# Shaping a minibinder against a type III restriction enzyme

A tryptophan, with its broad ring and hydrogen-bonding nitrogen, projects from a beta strand at the site studied here. The target is a bacterial protein of the type III restriction enzyme res subunit family, possibly a single domain of it, and the binder is a 75-residue miniprotein. All structures and binding effects come from computation, not experiment.

Target sequence: MPEKEASFTEDFEKIDGIAKNVYEEFYNRKQYLGKENEEKFIKFLESQKNIIWWHKQDDSGRNTFAIEYFDTQEKKSRLFYPDFIIKTKDKIFLLDPKNDITAKSKETADKNNALQKWIKKNLSKYDFEIIGGIVIEKYPSWIINKKDNYVYENEKDWKLLEI

Starting binder sequence: MRLTEAERRVERKAEKNPGIRGGLPRIPVPKDFSEEEKIDFVETLIQLSADDLTPEEVEAARRLAARYVAARERR

Predicted complex (target, then binder):
Amino acid sequence: MPEKEASFTEDFEKIDGIAKNVYEEFYNRKQYLGKENEEKFIKFLESQKNIIWWHKQDDSGRNTFAIEYFDTQEKKSRLFYPDFIIKTKDKIFLLDPKNDITAKSKETADKNNALQKWIKKNLSKYDFEIIGGIVIEKYPSWIINKKDNYVYENEKDWKLLEI
Amino acid sequence: MRLTEAERRVERKAEKNPGIRGGLPRIPVPKDFSEEEKIDFVETLIQLSADDLTPEEVEAARRLAARYVAARERR
Repeated sequence: MPEKEASFTEDFEKIDGIAKNVYEEFYNRKQYLGKENEEKFIKFLESQKNIIWWHKQDDSGRNTFAIEYFDTQEKKSRLFYPDFIIKTKDKIFLLDPKNDITAKSKETADKNNALQKWIKKNLSKYDFEIIGGIVIEKYPSWIINKKDNYVYENEKDWKLLEI
Repeated sequence: MRLTEAERRVERKAEKNPGIRGGLPRIPVPKDFSEEEKIDFVETLIQLSADDLTPEEVEAARRLAARYVAARERR
């Protein structure tokens, strides 16, 4: 997410009931595809006792973490910004919530495959464990796919997200 | 602010991440966290962004984060 000053525009709204975001007041974009699904994920995060802080990245390009991936449909390199960076005592989660439609896309597969490669390359470089993946809702919780060969339909690849 | 050599190397390595623009001083600094939590957040972003940090540079990443938190609070 950009700084409060940079992100506070007429296109943003304050979201109430937020205690664990990195900013005192969390502002989210008023309109975008997947907003409802993402706000359900934020509610799930706020219910997790182990979370010290969560940060929602945006694609404005300021002070954000990105992973390069090859878009196999467009045949060019692109940047993937995991939507959420989440800190617990000893772990960092890099999570990207999707609905069922977007979770099926080739773009999501390309993004997750690149994320898992990046995590494997960087596993031993930090004083925290890195966990990352695509997450989708499975009421009353969420499930994560951590496979480096992402196949949405392979049910055994989806595990309960435990934070 | 005057950085040590190790801190400059960490900054350069983190700025190679394609998502970083305008340098590390623009990393978000949470206002409601304790000073230690603010430093922890900035340090986390620095470490995620940088590649191939030496042990010295890992230590320097925390000092660099503390400098950014202090600089943001002085504005």

The binder lays its second helix across the target's strands, beside that tryptophan, Trp53, while a long binder loop runs along the neighboring target loops. Each step mutates the binder and compares the variant with the baseline, the best design so far.

## Step 1: Pro30 to Ala and Asp52 to Arg

With Pro30 to Ala and Asp52 to Arg, predicted affinity is lower than the baseline's. Originally, Pro30 rests against target Val22, and Asp52 forms a salt bridge with target Lys125. The variant cannot be placed reliably. Arginine would put a positive charge beside the lysine, and alanine would loosen the loop, so either could be responsible. The baseline stands.

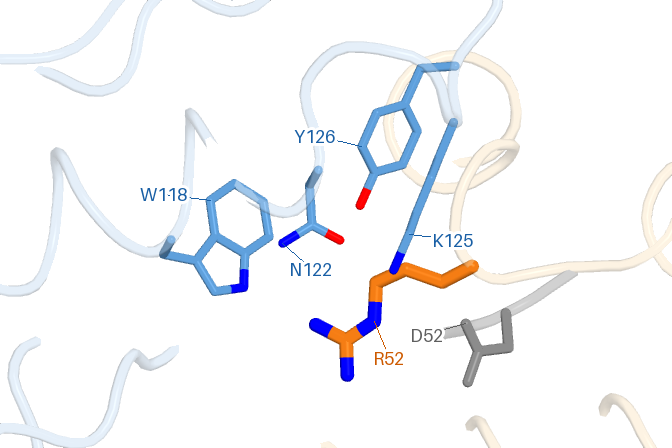
Asp52 to Arg, overlaid on the earlier pose near target Asn122 and Lys125, with the old side chain gray, the new one orange and target residues blue. These views use one predicted model apiece and draw its polar contacts as dashes; the discussion ignores those that don't recur across predictions.

## Step 2: Arg26 to Ala and Ser49 to Ala

Arg26 to Ala with Ser49 to Ala likely favors complex formation in the model. Arg26 lies close to target Arg62, and alanine removes that like-charge pairing. Position 49 only grazes target Phe65, before and after. Relief of repulsion may explain the gain, which comes even though the loop gives up backbone hydrogen bonds to target Asn63 and Thr64 and a contact with target Gly61. Both mutations are carried forward.

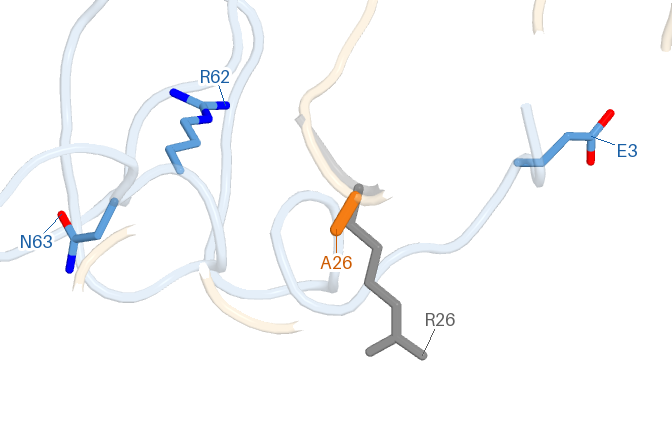
Arg26 to Ala, with target Arg62 and Asn63.

## Step 3: Thr44 to Gln

The Thr44 to Gln variant's predicted affinity sinks far below the baseline's. Thr44, on the second helix, nestles against target Trp53 and Ile92, and no dependable complex emerges without it. Glutamine is probably too long and polar for a space that suits a compact, branched side chain. Threonine stays.

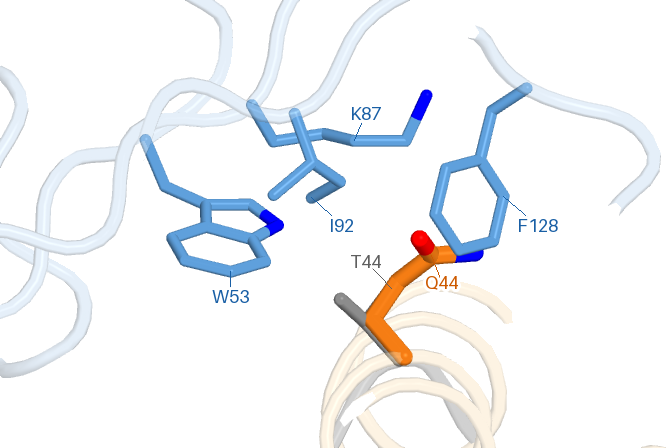
Thr44 to Gln, with target Trp53, Lys87 and Ile92.

## Step 4: Asn17 to Ser, Lys31 to Asn and Asp40 to Ala

The model estimates that Asn17 to Ser, Lys31 to Asn and Asp40 to Ala together diminish binding. In the baseline, Asn17 hydrogen-bonds to the backbone of target Ala66, and Lys31 brushes target Glu24. Asp40 both hydrogen-bonds to target Trp53 and pairs with target Lys87. The variant's placement is uncertain. Alanine can make neither of Asp40's bonds, and serine may fall short of Ala66, but these costs cannot be separated. None is kept.

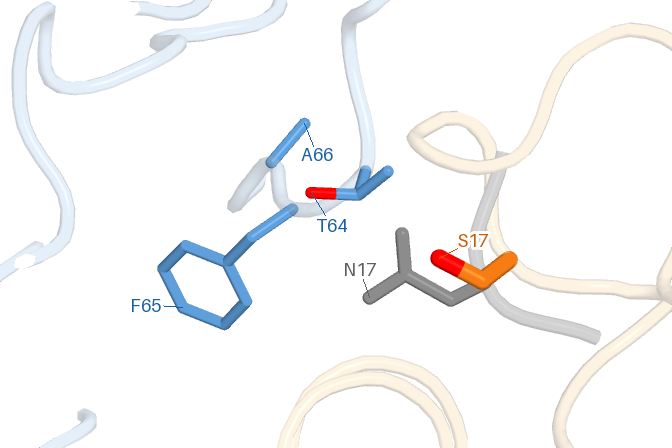
Asn17 to Ser, with target Thr64, Phe65 and Ala66.

## Step 5: Phe41 to Met, Leu45 to Phe and Leu48 to Ala

Evaluated together, Phe41 to Met, Leu45 to Phe and Leu48 to Ala hurt predicted binding badly. All lie along one face of the second helix: Phe41 meets target Val22, Trp53 and His55, Leu45 meets target Thr64, and Leu48 meets target Phe65 and Ile92. The model finds no convincing arrangement for the variant. Moving bulk from the ends of this row to its middle probably spoils the fit, and the set is discarded.

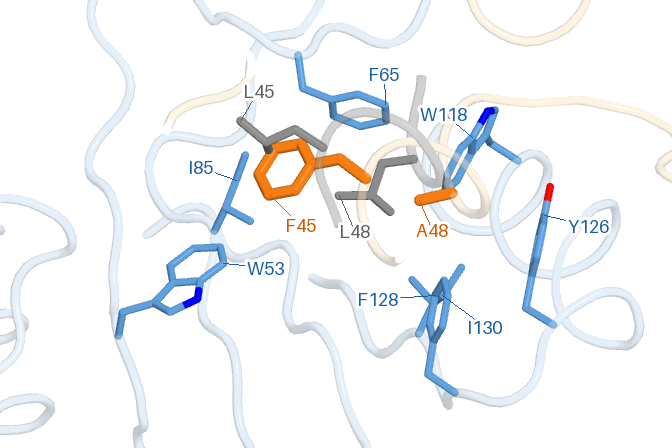
Leu48 to Ala and Leu45 to Phe, with target Trp53, Phe65, Ile85 and Phe128.

## Step 6: Leu45 to Ile and Val58 to Leu

With Leu45 to Ile and Val58 to Leu, computed affinity seems about the same as the baseline's. Isoleucine, equal to leucine in size, keeps the contact with target Thr64. On the third helix, Val58 only skims target Lys125, whereas leucine reaches target Tyr126. Meanwhile, binder Asp52 loses its salt bridge to Lys125, so gain and loss may cancel. The baseline is unchanged.

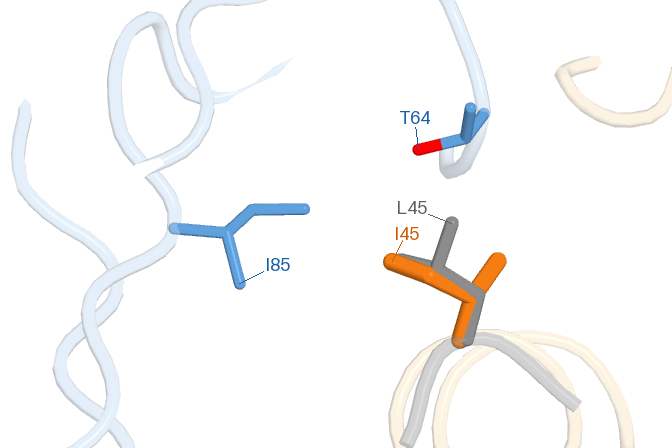
Leu45 to Ile, with target Thr64 and Ile85.

## Step 7: Ala49 to Val and Asp52 to Leu

Ala49 to Val with Asp52 to Leu is predicted to strongly disfavor complex formation. Ala49 sits at the edge of target Phe65, where valine might crowd the helix, and leucine cannot replace Asp52's salt bridge with target Lys125. No trustworthy pose results. As in step 1, the acid is removed alongside another change, so its importance remains an inference. Neither mutation is retained.

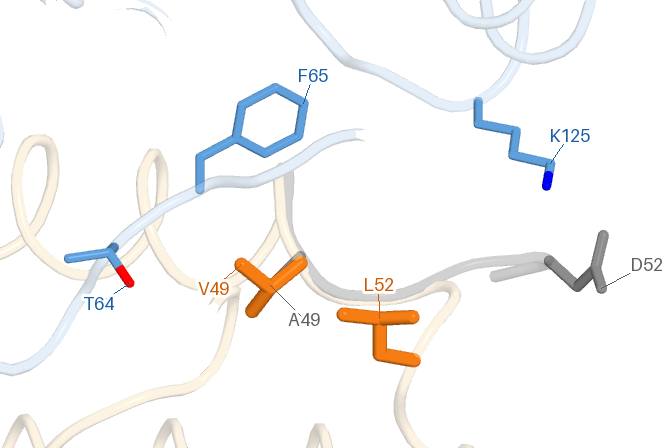
Ala49 to Val and Asp52 to Leu, with target Thr64, Phe65 and Lys125.

## Step 8: Phe41 to Gln and Val58 to Ser

With Phe41 to Gln and Val58 to Ser, predicted affinity drops far below the baseline's. Phe41 spreads its ring across target Val22, Trp53 and His55, while Val58 hardly reaches target Lys125. The variant has no well-defined position on the target. Trading the ring for a polar amide is the likelier cause, although serine could also weaken the binder's third helix. Both are dropped.

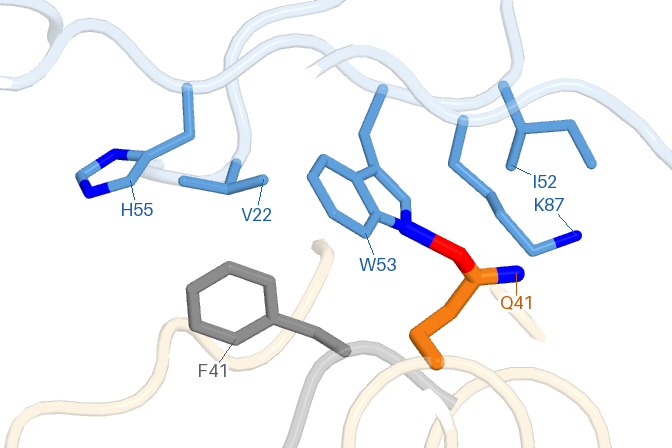
Phe41 to Gln, with target Val22, Trp53 and His55.

## Step 9: Asp32 to His

The model estimates that Asp32 to His boosts binding. In the binder's long loop, Asp32 presses against target Glu24, acid beside acid. Histidine removes that repulsion, hydrogen-bonds to the backbone of target Asn21, and lies along target Val22, Tyr23 and Glu24. A largely neutral ring that can donate a hydrogen bond appears well suited to this loop. His32 joins the baseline.

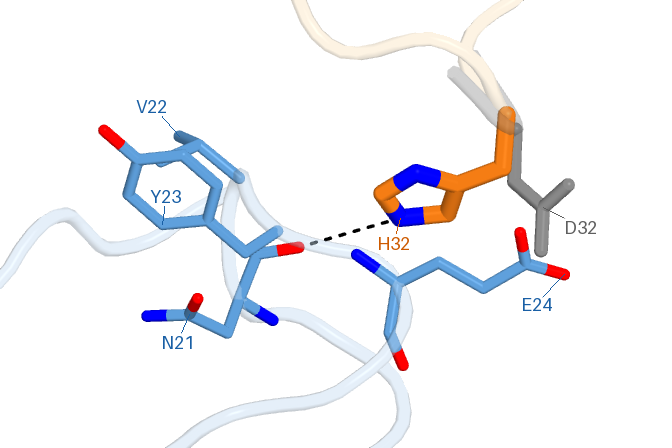
Asp32 to His, with target Asn21, Val22, Tyr23 and Glu24.

## Step 10: Leu48 to Tyr

Evaluated alone, Leu48 to Tyr hurts predicted binding severely. Leu48 fits against target Phe65 and Ile92 in a hydrophobic hollow, and the tyrosine variant cannot be positioned with confidence. Its rigid ring probably needs more room, and its hydroxyl would be hard to satisfy among nonpolar neighbors. Leucine remains.

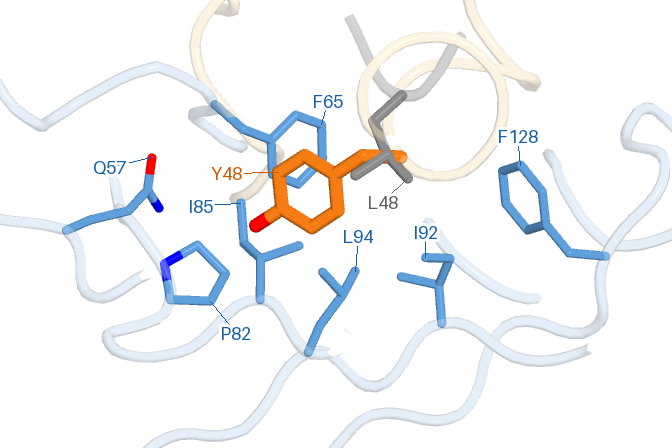
Leu48 to Tyr, overlaid on the earlier pose among target Phe65, Ile85, Ile92 and Phe128.

## Step 11: Leu45 to Trp and Arg72 to Leu

With Leu45 to Trp and Arg72 to Leu, modelled affinity is much lower than the baseline's. Where Leu45 meets target Thr64, tryptophan also reaches target His55, Phe65 and Ile85. Position 72 loses a faint contact with target Met1. Elsewhere, binder Asp51 gains a salt bridge to target Lys121, while binder His32 loses its hydrogen bond to target Asn21. The contacts do not readily explain so large a decline, though the bulky ring may shift the helix. The pair is rejected.

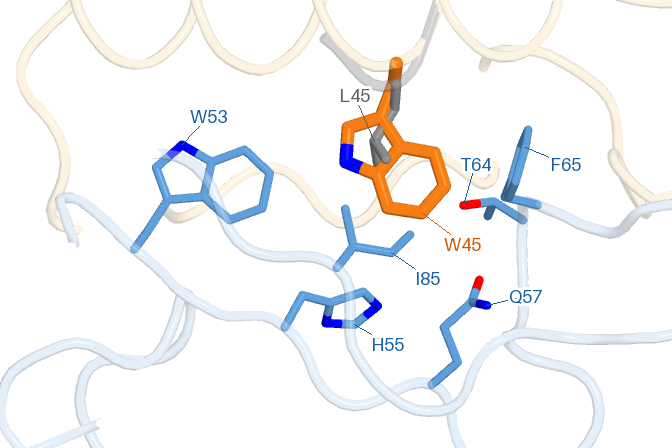
Leu45 to Trp, with target His55, Thr64, Phe65 and Ile85.

## Step 12: Gly19 to Ala, Pro28 to Ile and Phe41 to Leu

Gly19 to Ala, Pro28 to Ile and Phe41 to Leu together are expected to strongly disfavor complex formation. Gly19 passes lightly over target residues 63 to 66 and Tyr81, Pro28 leans on target Tyr23, and Phe41 covers target Val22, Trp53 and His55. The variant yields no reliable complex. Replacing glycine and proline may reshape the loop, while leucine lacks phenylalanine's flat face. Any of these could matter, and none is adopted.

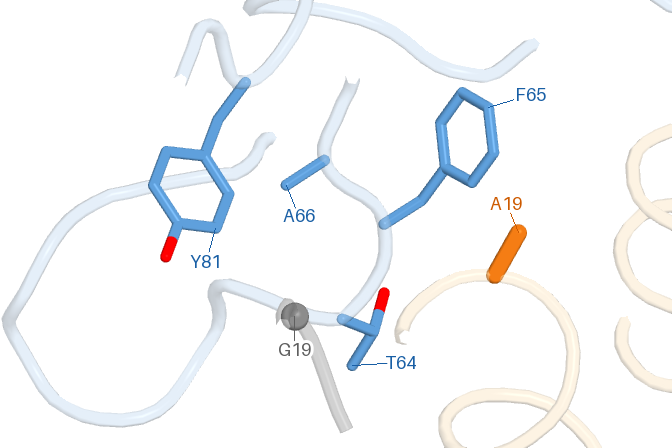
Gly19 to Ala, overlaid on the earlier pose beside target Thr64, Phe65, Ala66 and Tyr81.

## Step 13: Leu48 to Met

The Leu48 to Met variant's predicted affinity falls below the baseline's. Methionine keeps leucine's contacts with target Phe65 and Ile92 and extends to target Leu94 and Phe128, but binder Gln47 loses touch with Phe128. Touching more residues does not guarantee a better fit. Taken with the alanine and tyrosine variants, this suggests that the hollow prefers leucine's size and branched shape, and leucine is retained.

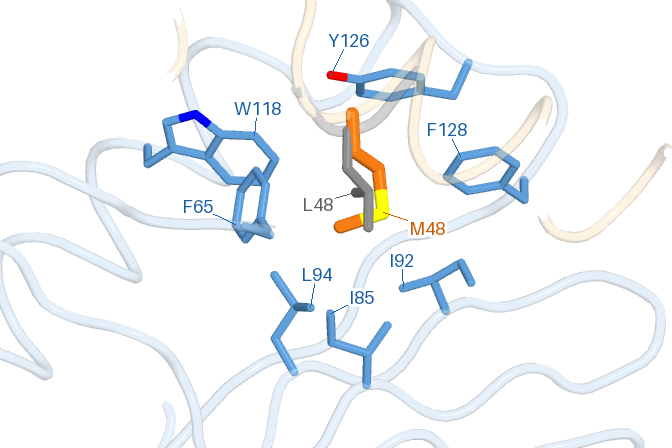
Leu48 to Met, with target Phe65, Ile92, Leu94 and Phe128.

## Step 14: Ile20 to Leu

By the model's estimate, Ile20 to Leu boosts binding. Ile20, in the long loop, makes only glancing contact with target Thr64, whereas leucine settles against it. Moving the branch point one carbon outward apparently improves the fit without adding bulk. Leu20 is carried forward.

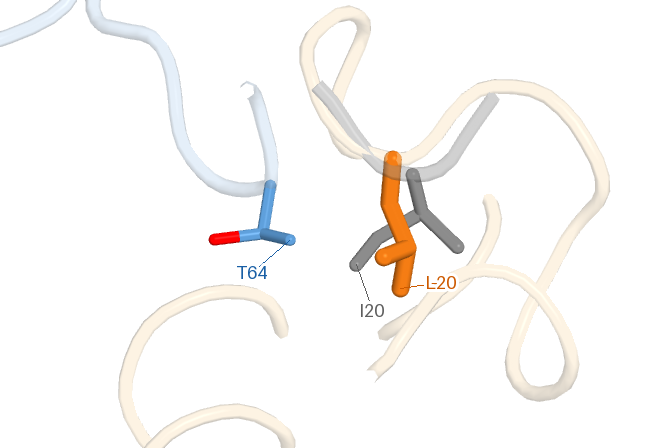
Ile20 to Leu, with target Thr64.

## Step 15: Leu45 to Ile, Gln47 to Arg and Asp51 to Pro

Evaluated as a set, Leu45 to Ile, Gln47 to Arg and Asp51 to Pro help predicted binding. Arginine keeps glutamine's packing and backbone hydrogen bond with target Tyr126, gives up target Phe128, and adds a salt bridge to target Asp127. Binder Glu43 also no longer sits close to that acid. Asp51, just past the second helix, merely brushes target Lys121 and Asn122, whereas proline rests against target Asn122 and Tyr126.

Ile45 keeps target Thr64 but loses the contact Leu45 has here with target Ile85. Since Ile45 also appears in the neutral step 6, the other two changes are likelier sources of the gain, though neither is isolated. All three enter the baseline.

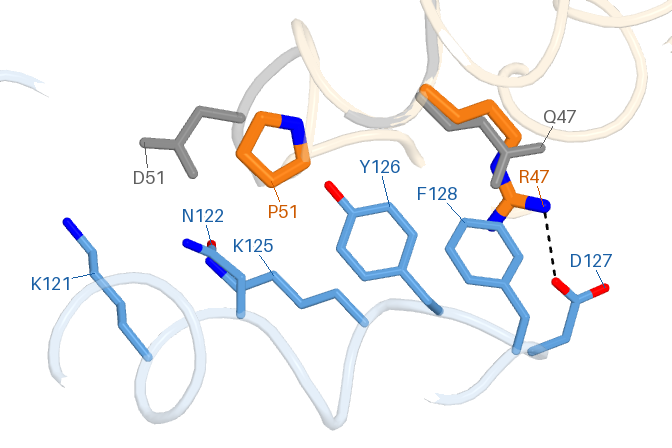
Gln47 to Arg and Asp51 to Pro, with target Asn122, Tyr126, Asp127 and Phe128.

## Step 16: Phe33 to Met, Asp40 to Glu and Pro51 to Thr

With Phe33 to Met, Asp40 to Glu and Pro51 to Thr, predicted affinity is lower than the baseline's. Met33 retains target Val22 and Trp53 but loses target Asn21. Glu40 preserves the bonds to target Trp53 and Lys87 and lies closer against the lysine. Thr51 keeps target Asn122 but trades target Tyr126 for Trp118.

Binder Arg47 also stops packing against Tyr126, although binder Leu48 gains a backbone hydrogen bond to it and binder Asn17 gains contact with target Phe65. Losing the rigid rings of Phe33 and Pro51 may outweigh these additions. The baseline stands.

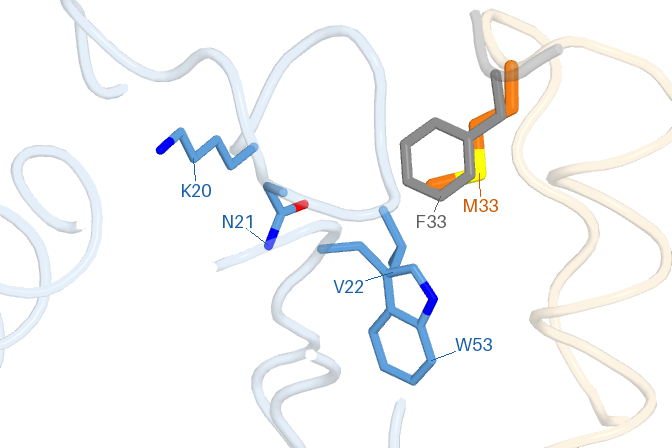
Phe33 to Met, with target Asn21, Val22 and Trp53.

## Step 17: Glu37 to Leu and Glu59 to Ala

Glu37 to Leu with Glu59 to Ala likely favors complex formation in the model. Early in the second helix, Glu37 scarcely meets target Ile52, while leucine makes a hydrophobic contact with it. Position 59, on the third helix, has no consistent target contact in either form. Leu37 offers the more direct explanation, although alanine might help by steadying its helix. Both are kept.

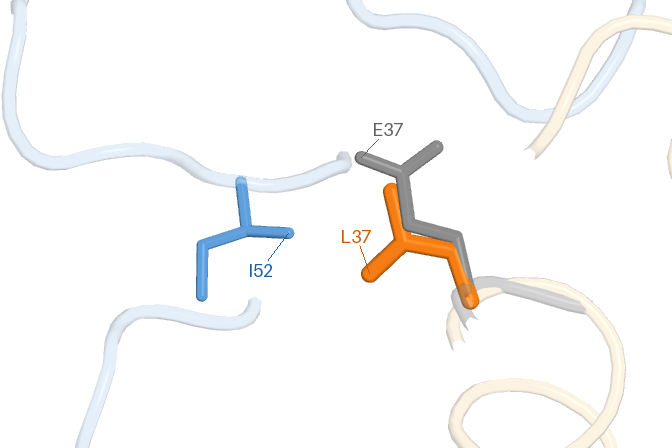
Glu37 to Leu, with target Ile52.

## What this target wants from a binder

The step 17 design is the best overall, with a confidently modelled interface and far better predicted binding than the start. It carries Ile20 to Leu, Arg26 to Ala, Asp32 to His, Glu37 to Leu, Leu45 to Ile, Gln47 to Arg, Ser49 to Ala, Asp51 to Pro and Glu59 to Ala.

Final binder sequence: MRLTEAERRVERKAEKNPGLRGGLPAIPVPKHFSEELKIDFVETIIRLAAPDLTPEEVAAARRLAARYVAARERR

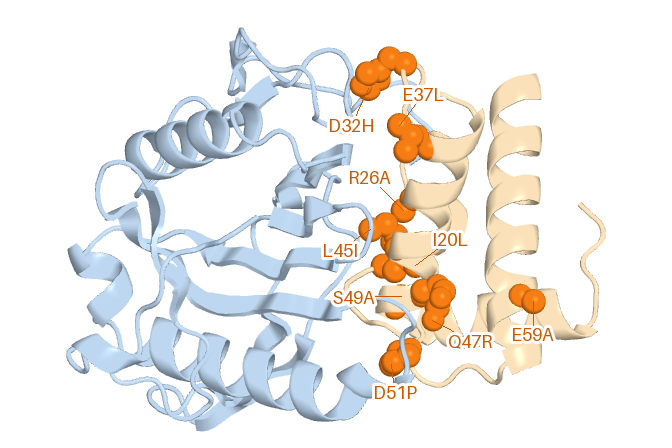
The final complex, with the target pale blue, the binder pale orange and side chains that differ from the start as orange spheres.

The predictions favor a closely fitted second helix on the binder. It has compact Thr44 against target Trp53 and Ile92, Leu48 against target Phe65 and Ile92, leucine or isoleucine at 45 against target Thr64, and Leu37 against target Ile52. Aromatic Phe41 beside Trp53 also appears important, although it is only ever replaced alongside other residues.

Around this core, they favor complementary charges: binder Asp40 with target Lys87, binder Arg47 with target Asp127, and binder Asp52 with target Lys125. In the binder's loops, Asn17 and His32 hydrogen-bond to the target backbone, while Leu20, Phe33 and the prolines at 18, 28, 30 and 51 supply close packing.

The predictions argue against like charges near target Glu24, Arg62 or Lys125, a long polar side chain at binder position 44, and large rings at binder positions 45 and 48. At the center of this site, they reward a matching shape more than a wider reach.